# Fitting a helical minibinder to an M23 peptidase domain

A tryptophan on a loop is the landmark of this site on a peptidase M23 domain-containing protein from Actinomycetes. The site also includes arginines, a tyrosine and a small nonpolar patch, and the binder is a 70-residue design that meets it with two helices.

Target sequence, possibly one domain of the protein: MHDTHAALAAPTGDGPVPQVAPRGRWMWPLTPRPSVARPFVRPATTWGAGHRGVDLTSSQGSAVRAVDAGVVAHVGVVAGRGTVTVLHRSGLRSTYEPVDPGVAVGDEVGRGQVIGTVSAGGHCLPSTCLHLGALRGTRYLDPMTLLGAARVRLLPLR

Starting binder: SKHRRYKRRLQATIIHFQNKHDAAITLVIHYGDAGDKRRTKHYQARAKALHDILMPLYAERARLDAEDAQ

Backbone model:
Amino acid sequence: MHDTHAALAAPTGDGPVPQVAPRGRWMWPLTPRPSVARPFVRPATTWGAGHRGVDLTSSQGSAVRAVDAGVVAHVGVVAGRGTVTVLHRSGLRSTYEPVDPGVAVGDEVGRGQVIGTVSAGGHCLPSTCLHLGALRGTRYLDPMTLLGAARVRLLPLR
Amino acid sequence: SKHRRYKRRLQATIIHFQNKHDAAITLVIHYGDAGDKRRTKHYQARAKALHDILMPLYAERARLDAEDAQ
């Protein structure tokens, strides 16, 4: 966070912000904050139709940032589109598609670290969007519950 | 120790099958959007099979984590 640009008004989210990591809150993977082109839609069956993440408006070449610190668990191509997955200490995974990757499997990444750039070929054509997924185990979660509008307690207190 | 090595191997195995599961789900969406019912059903079945592999692995990891917490 290089947030020291705040002028005479209070710093814009860059000052001594409460540490969001202890709260399990994700940061937005695109800057400035994107619109949601397509919301999460829980599938009627575990492996059936639905939308297992959110599609965020973007431009090809936009920097994609890790929503939280973690280790890169996957970098690959699925259905002709680049995909990155990050495993977080919370046990959550985040997935990002379509991405031209800037990281490799095994890399440790910080919260907000650039992990690649938005590429062509996403599923919002003709528009460009970034698909962000949130998983615990095999269960998909709505990323909006993690992205900061509401407080989320996905892990037991210990 | 043998315990720590076992946990590391278990975690690597979990990650391996998680990656395959996540890829299968992506293909369900891809072929579903394309209207390709045969491939959609194929990858749904694959995702279910991978889920069934993962569930006992998650349970074993949870057991080991509980032991380490004591």

All structures and effects here come from comparing computed models of the complex, and none is measured. Each mutant is built on the best design so far, which I call the template, and edits always refer to the binder.

## 1. H21Q+A47I

The predicted outcome for H21Q+A47I is a large loss of affinity. In the template, binder His21 on helix 1 rests against target Thr138, and binder Ala47 on helix 2 lies against the landmark, target Trp47. The mutant cannot be placed reliably on the target. A branched isoleucine may crowd the tryptophan, but the two edits cannot be judged separately.

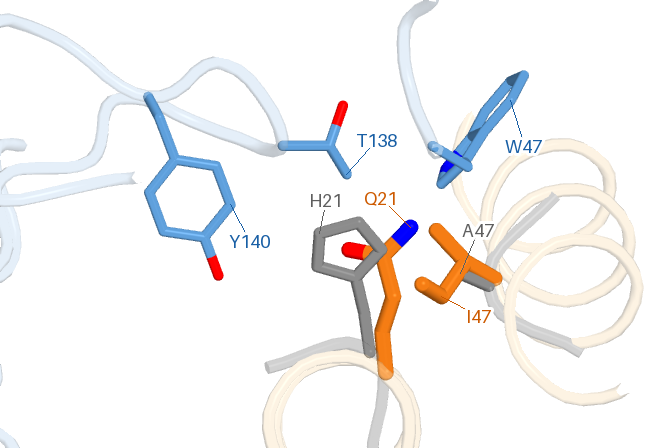
H21Q+A47I overlaid on the template's pose, with old side chains gray, new ones orange, and target Trp47, Thr138 and Tyr140 blue. The close-ups each come from a single predicted structure, whose polar contacts are dashed; the text follows the consensus of the predictions, so the two can differ.

## 2. I25S

With I25S, predicted binding comes out weaker than for the template. Binder Ile25, on helix 1, nestles against target Trp47, Arg52 and Tyr140. A small polar serine plausibly makes a poor partner for those rings, although the mutant has no dependable pose in which to check this.

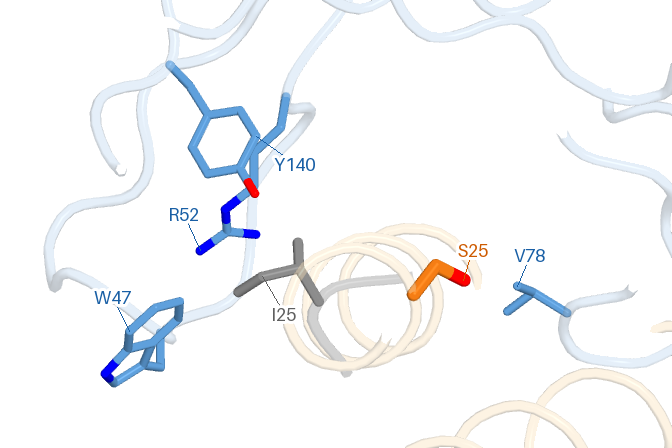
I25S beside target Trp47, Arg52, Val78 and Tyr140.

## 3. H21S+I25G

In the H21S+I25G mutant, modelled recognition of the target is much poorer. The edits cut back the side chains that meet target Thr138 and the Trp47, Arg52 and Tyr140 cluster, and no convincing binding mode emerges. Trimming neighboring helical turns together may remove too much surface. The starting design remains the template.

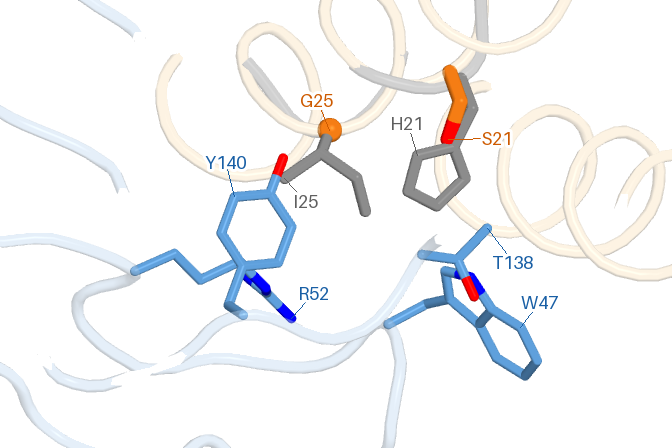
H21S+I25G overlaid on the template's pose, near target Trp47, Arg52, Thr138 and Tyr140.

## 4. I25G+D52K

Placed in the template, I25G+D52K seems highly favorable to predicted binding. Binder Gly25 only grazes target Arg52 and Tyr140, but its neighbors pick up contacts: binder His21 with target Tyr140, binder Asp22 with target Leu135, and binder Ile29 with target His51. Binder position 52, on helix 2, has no consistent target contact as either aspartate or lysine.

Removing the isoleucine may let helix 1 settle closer. However, the same glycine fares badly alongside H21S, so any benefit may depend on keeping His21, on the charge reversal at 52, or on both. The pair goes forward as the new template.

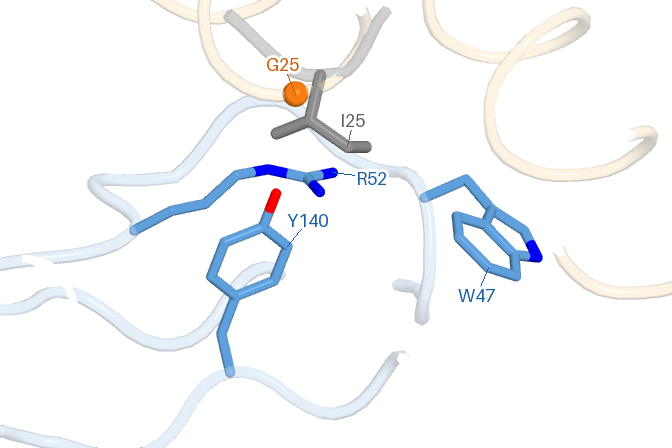
I25G with target Trp47, Arg52 and Tyr140.

## 5. G25W+Y58Q

For G25W+Y58Q, the prediction is a large drop in affinity. Binder Trp25 reaches target Trp47, Arg52 and Tyr140, as isoleucine did, while binder position 58 on helix 2 still touches target Gly137. Meanwhile, binder His21 loses target Trp47, and binder Ile29 loses target His51 and Arg52. The bulky ring may prop the helix away, though losing the tyrosine at 58 could also contribute.

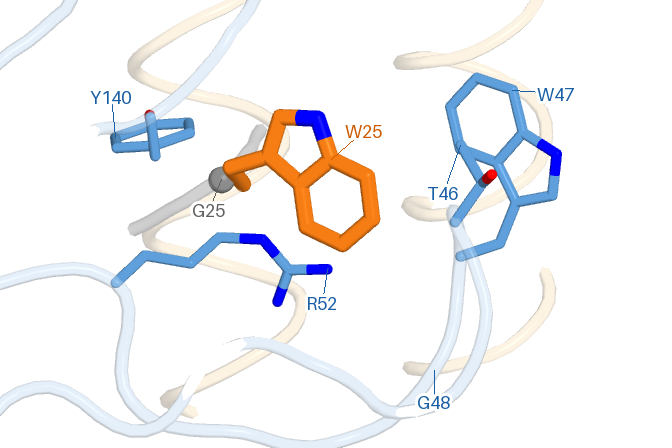
G25W among target Thr46, Trp47, Gly48, Arg52 and Tyr140.

## 6. I29D

With I29D, computed binding is stronger than for the template. Binder Ile29, on helix 1, leans on target His51, Arg52 and His123. Aspartate instead sits against target Gly50 and Arg52, hydrogen bonds to their backbone and forms a salt bridge with the arginine.

A loop offering backbone amides beside a positive charge is a natural home for a carboxylate, which probably explains the gain. This edit comes alone, so it earns the credit, and Asp29 joins the template.

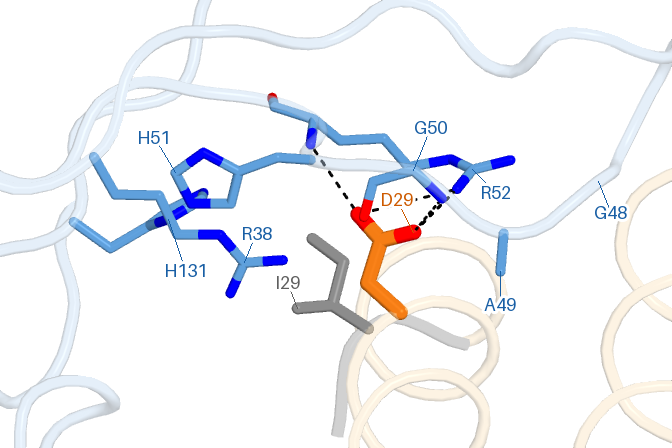
I29D beside the target loop from Gly48 to Arg52, with target Arg38 and His131.

## 7. L27Y

In the L27Y mutant, predicted recognition is essentially unchanged. Binder Leu27 on helix 1 covers target Val78 and Ala79, and tyrosine does the same while adding a hydrogen bond to the Ala79 backbone. Such a bond may do little more than replace one with water. The template keeps leucine.

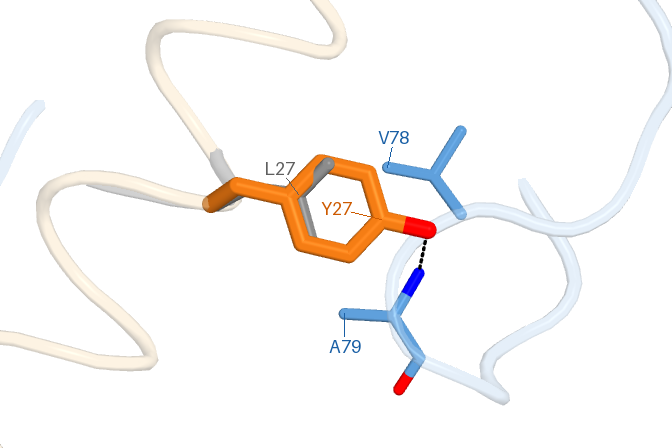
L27Y against target Val78 and Ala79.

## 8. Q18E+M55K

Q18E+M55K appears unfavorable to modelled binding. Binder Gln18 on helix 1 hydrogen bonds to target Arg93. Glutamate makes that a salt bridge and also touches target Gly137, but binder Asp22 loses its own bridge to Arg93 and bonds to target Tyr140. Binder Asn19 gains a hydrogen bond to Arg93, while binder His21 and Val28 lose target Tyr140 and Arg52, respectively.

On helix 2, binder Lys55 gives up methionine's faint contact with target Thr138. My inference is that the acids compete for one arginine and disturb the surrounding fit, but the lysine may share the blame.

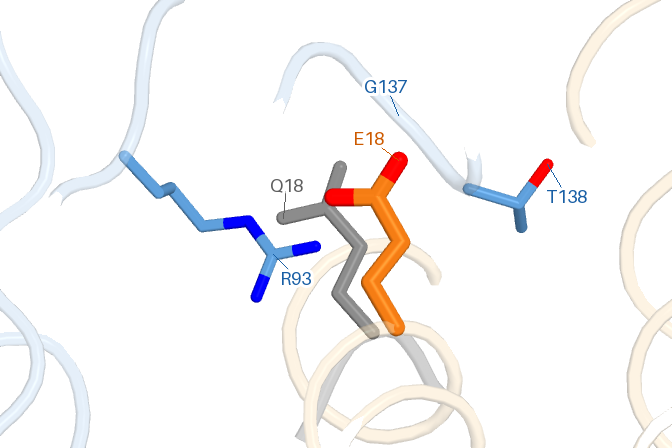
Q18E with target Arg93, Gly137 and Thr138.

## 9. Q44N

The predicted outcome for Q44N is no real change in affinity. Binder Gln44 on helix 2 lies against target Trp47 and Gly48 and hydrogen bonds to the tryptophan's backbone. The shorter asparagine retains only the packing against Trp47, which suggests that the bond contributes little. Gln44 stays.

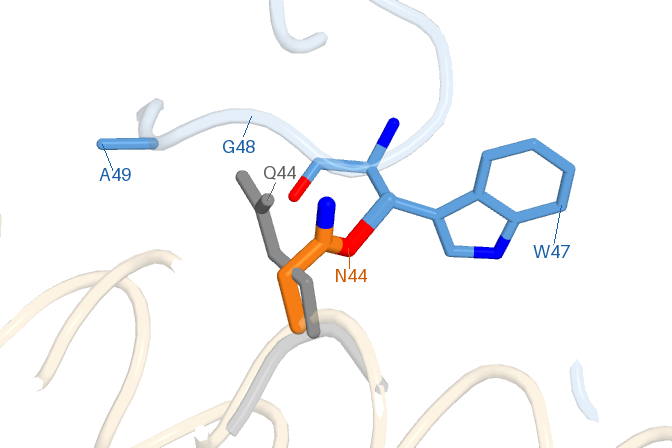
Q44N beside target Trp47, Gly48 and Ala49.

## 10. M55E

With M55E, computed binding comes out about equal to the template's. Methionine and glutamate both merely brush target Thr138, so binder position 55 seems peripheral enough to accept a negative charge. The edit is not kept.

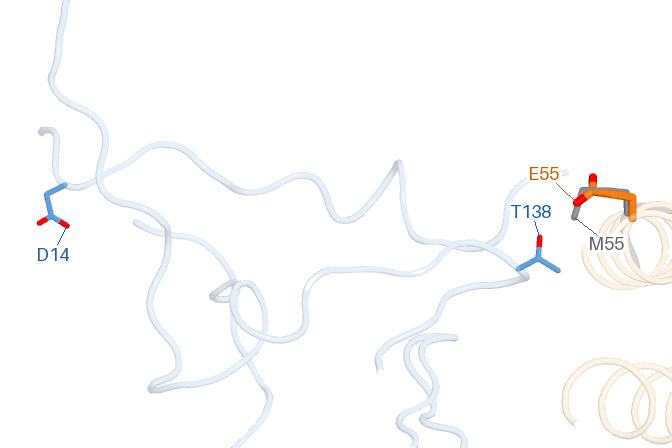
M55E near target Asp14 and Thr138.

## 11. H21S+A23L

In the H21S+A23L mutant, predicted recognition is poorer. Binder His21 fits against target Thr138 and Tyr140, which serine scarcely reaches. Binder Leu23 on helix 1 touches target Val78 just as alanine does, and binder Asp22 loses target Leu135.

Each mutant so far that replaces His21 does worse, so its ring probably matters. Each also carries a second edit, however, and here crowding by leucine remains possible.

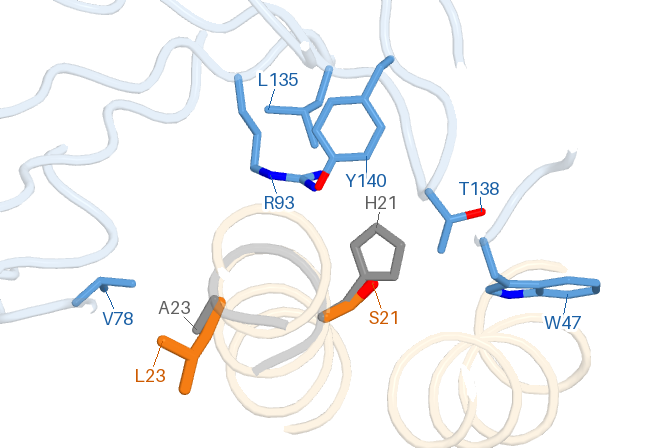
H21S+A23L with target Trp47, Val78, Arg93, Leu135, Thr138 and Tyr140.

## 12. M55Q

Placed in the template, M55Q seems inconsequential for predicted binding. Glutamine turns methionine's glancing contact with target Thr138 into a hydrogen bond. As with L27Y, an added bond brings no evident benefit, perhaps because water serves these groups equally well. Met55 remains.

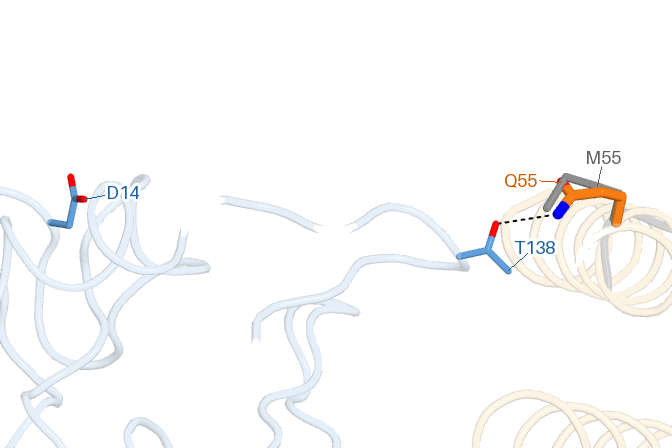
M55Q near target Asp14 and Thr138.

## 13. Q44D

For Q44D, the prediction is about the same affinity. Aspartate still touches target Trp47 but loses glutamine's backbone hydrogen bond and its contact with target Gly48. Binder Val28, Asp29 and Ala47 also stop packing against target Ala49, Gly50 and Trp47, respectively. The contacts do not explain why these losses cost so little, and the template is unchanged.

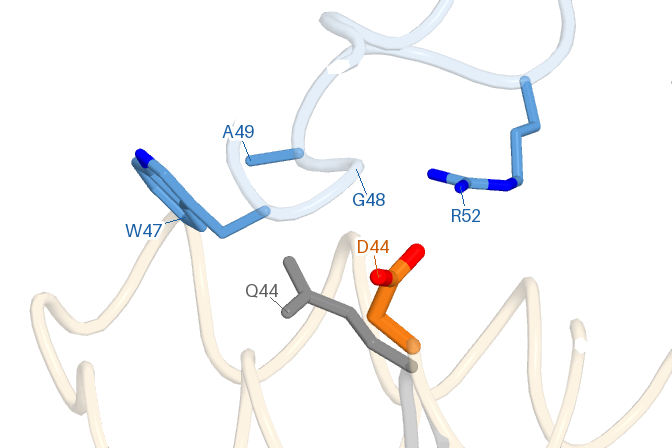
Q44D beside target Trp47, Gly48, Ala49 and Arg52.

## 14. K48A

With K48A, modelled binding is roughly level with the template's. Binder Lys48 on helix 2 lies against target Trp47, and alanine keeps in touch with it. Lysine can interact favorably with an aromatic ring, but neither its length nor its charge appears necessary here. The edit is not carried forward.

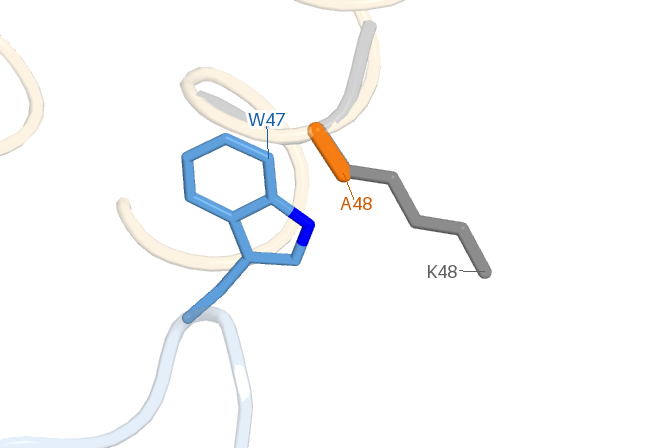
K48A against target Trp47.

## 15. K48I

In the K48I mutant, predicted recognition is intact but no better. Isoleucine contacts target Trp47, as lysine and alanine do, so extra hydrophobic bulk apparently adds nothing at this spot. The template keeps Lys48.

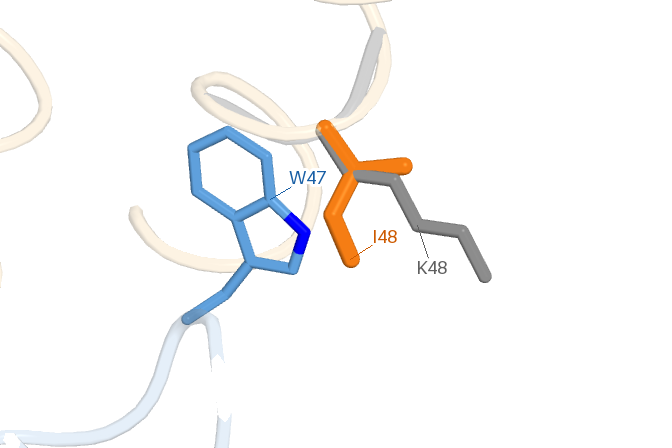
K48I against target Trp47.

## 16. D33A+L54Q

D33A+L54Q looks unfavorable to computed binding. Binder Asp33 on helix 1 forms a salt bridge with target Arg38, whereas alanine finds no lasting partner. On helix 2, binder Gln54 touches target Thr138 as leucine does. Elsewhere, binder Gln18 loses its hydrogen bond to target Arg93, and binder Val28 loses target Arg52. The missing salt bridge is a plausible cause, but its effect is not separated from that of L54Q. Neither edit is kept.

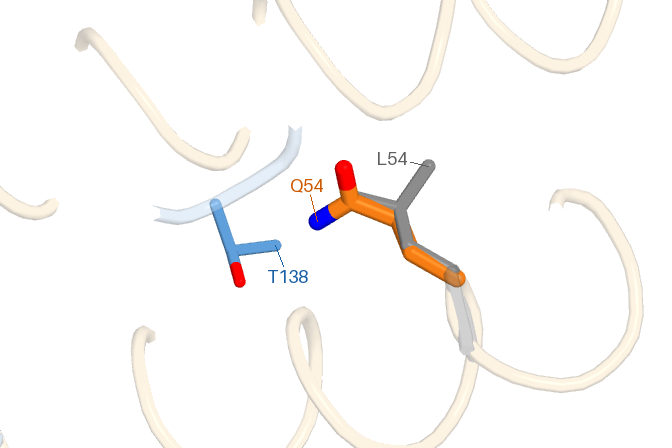
L54Q beside target Thr138.

## The best design and what the target wants

The best design carries I25G+D52K+I29D. It is predicted to bind far better than the starting design, and its interface is modelled with confidence.

Final binder: SKHRRYKRRLQATIIHFQNKHDAAGTLVDHYGDAGDKRRTKHYQARAKALHKILMPLYAERARLDAEDAQ

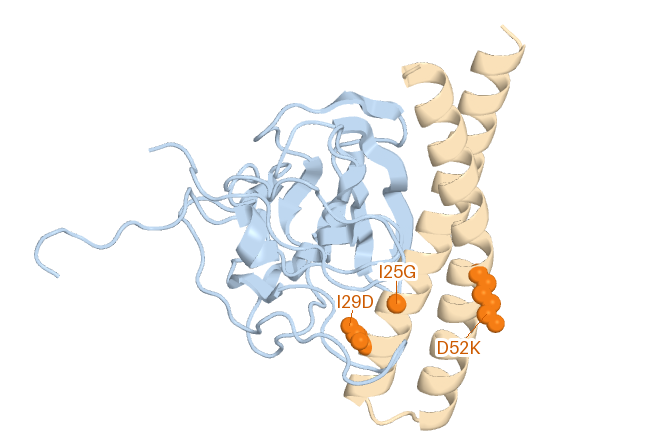
The whole final complex, with the target pale blue, the binder pale orange and side chains that differ from the start as orange spheres.

The predictions favor a row of acids on binder helix 1 facing the target's arginines: Asp22 to Arg93, Asp29 to Arg52 and Asp33 to Arg38. The evidence is cleanest for Asp29, which also engages the loop backbone. They also favor glycine at binder position 25 in the company of His21 and Lys52, with the histidine ring against target Thr138 and Tyr140. Binder Ala23, Thr26 and Leu27 cover the nonpolar patch around target Val78, and tyrosine serves equally well at 27.

Binder helix 2 meets target Trp47 through positions 44, 47, 48 and 51. Positions 44 and 48 tolerate the replacements tried without improving, as does position 55 with glutamate or glutamine, while binder His51 is untested.

The models disfavor serine at binder position 25. On the less certain evidence of paired edits, they also argue against replacing His21, adding bulk at 23, 25 or 47, placing a competing acid at 18, or removing Asp33. An extra hydrogen bond at 27 or 55 is not enough by itself to raise predicted affinity.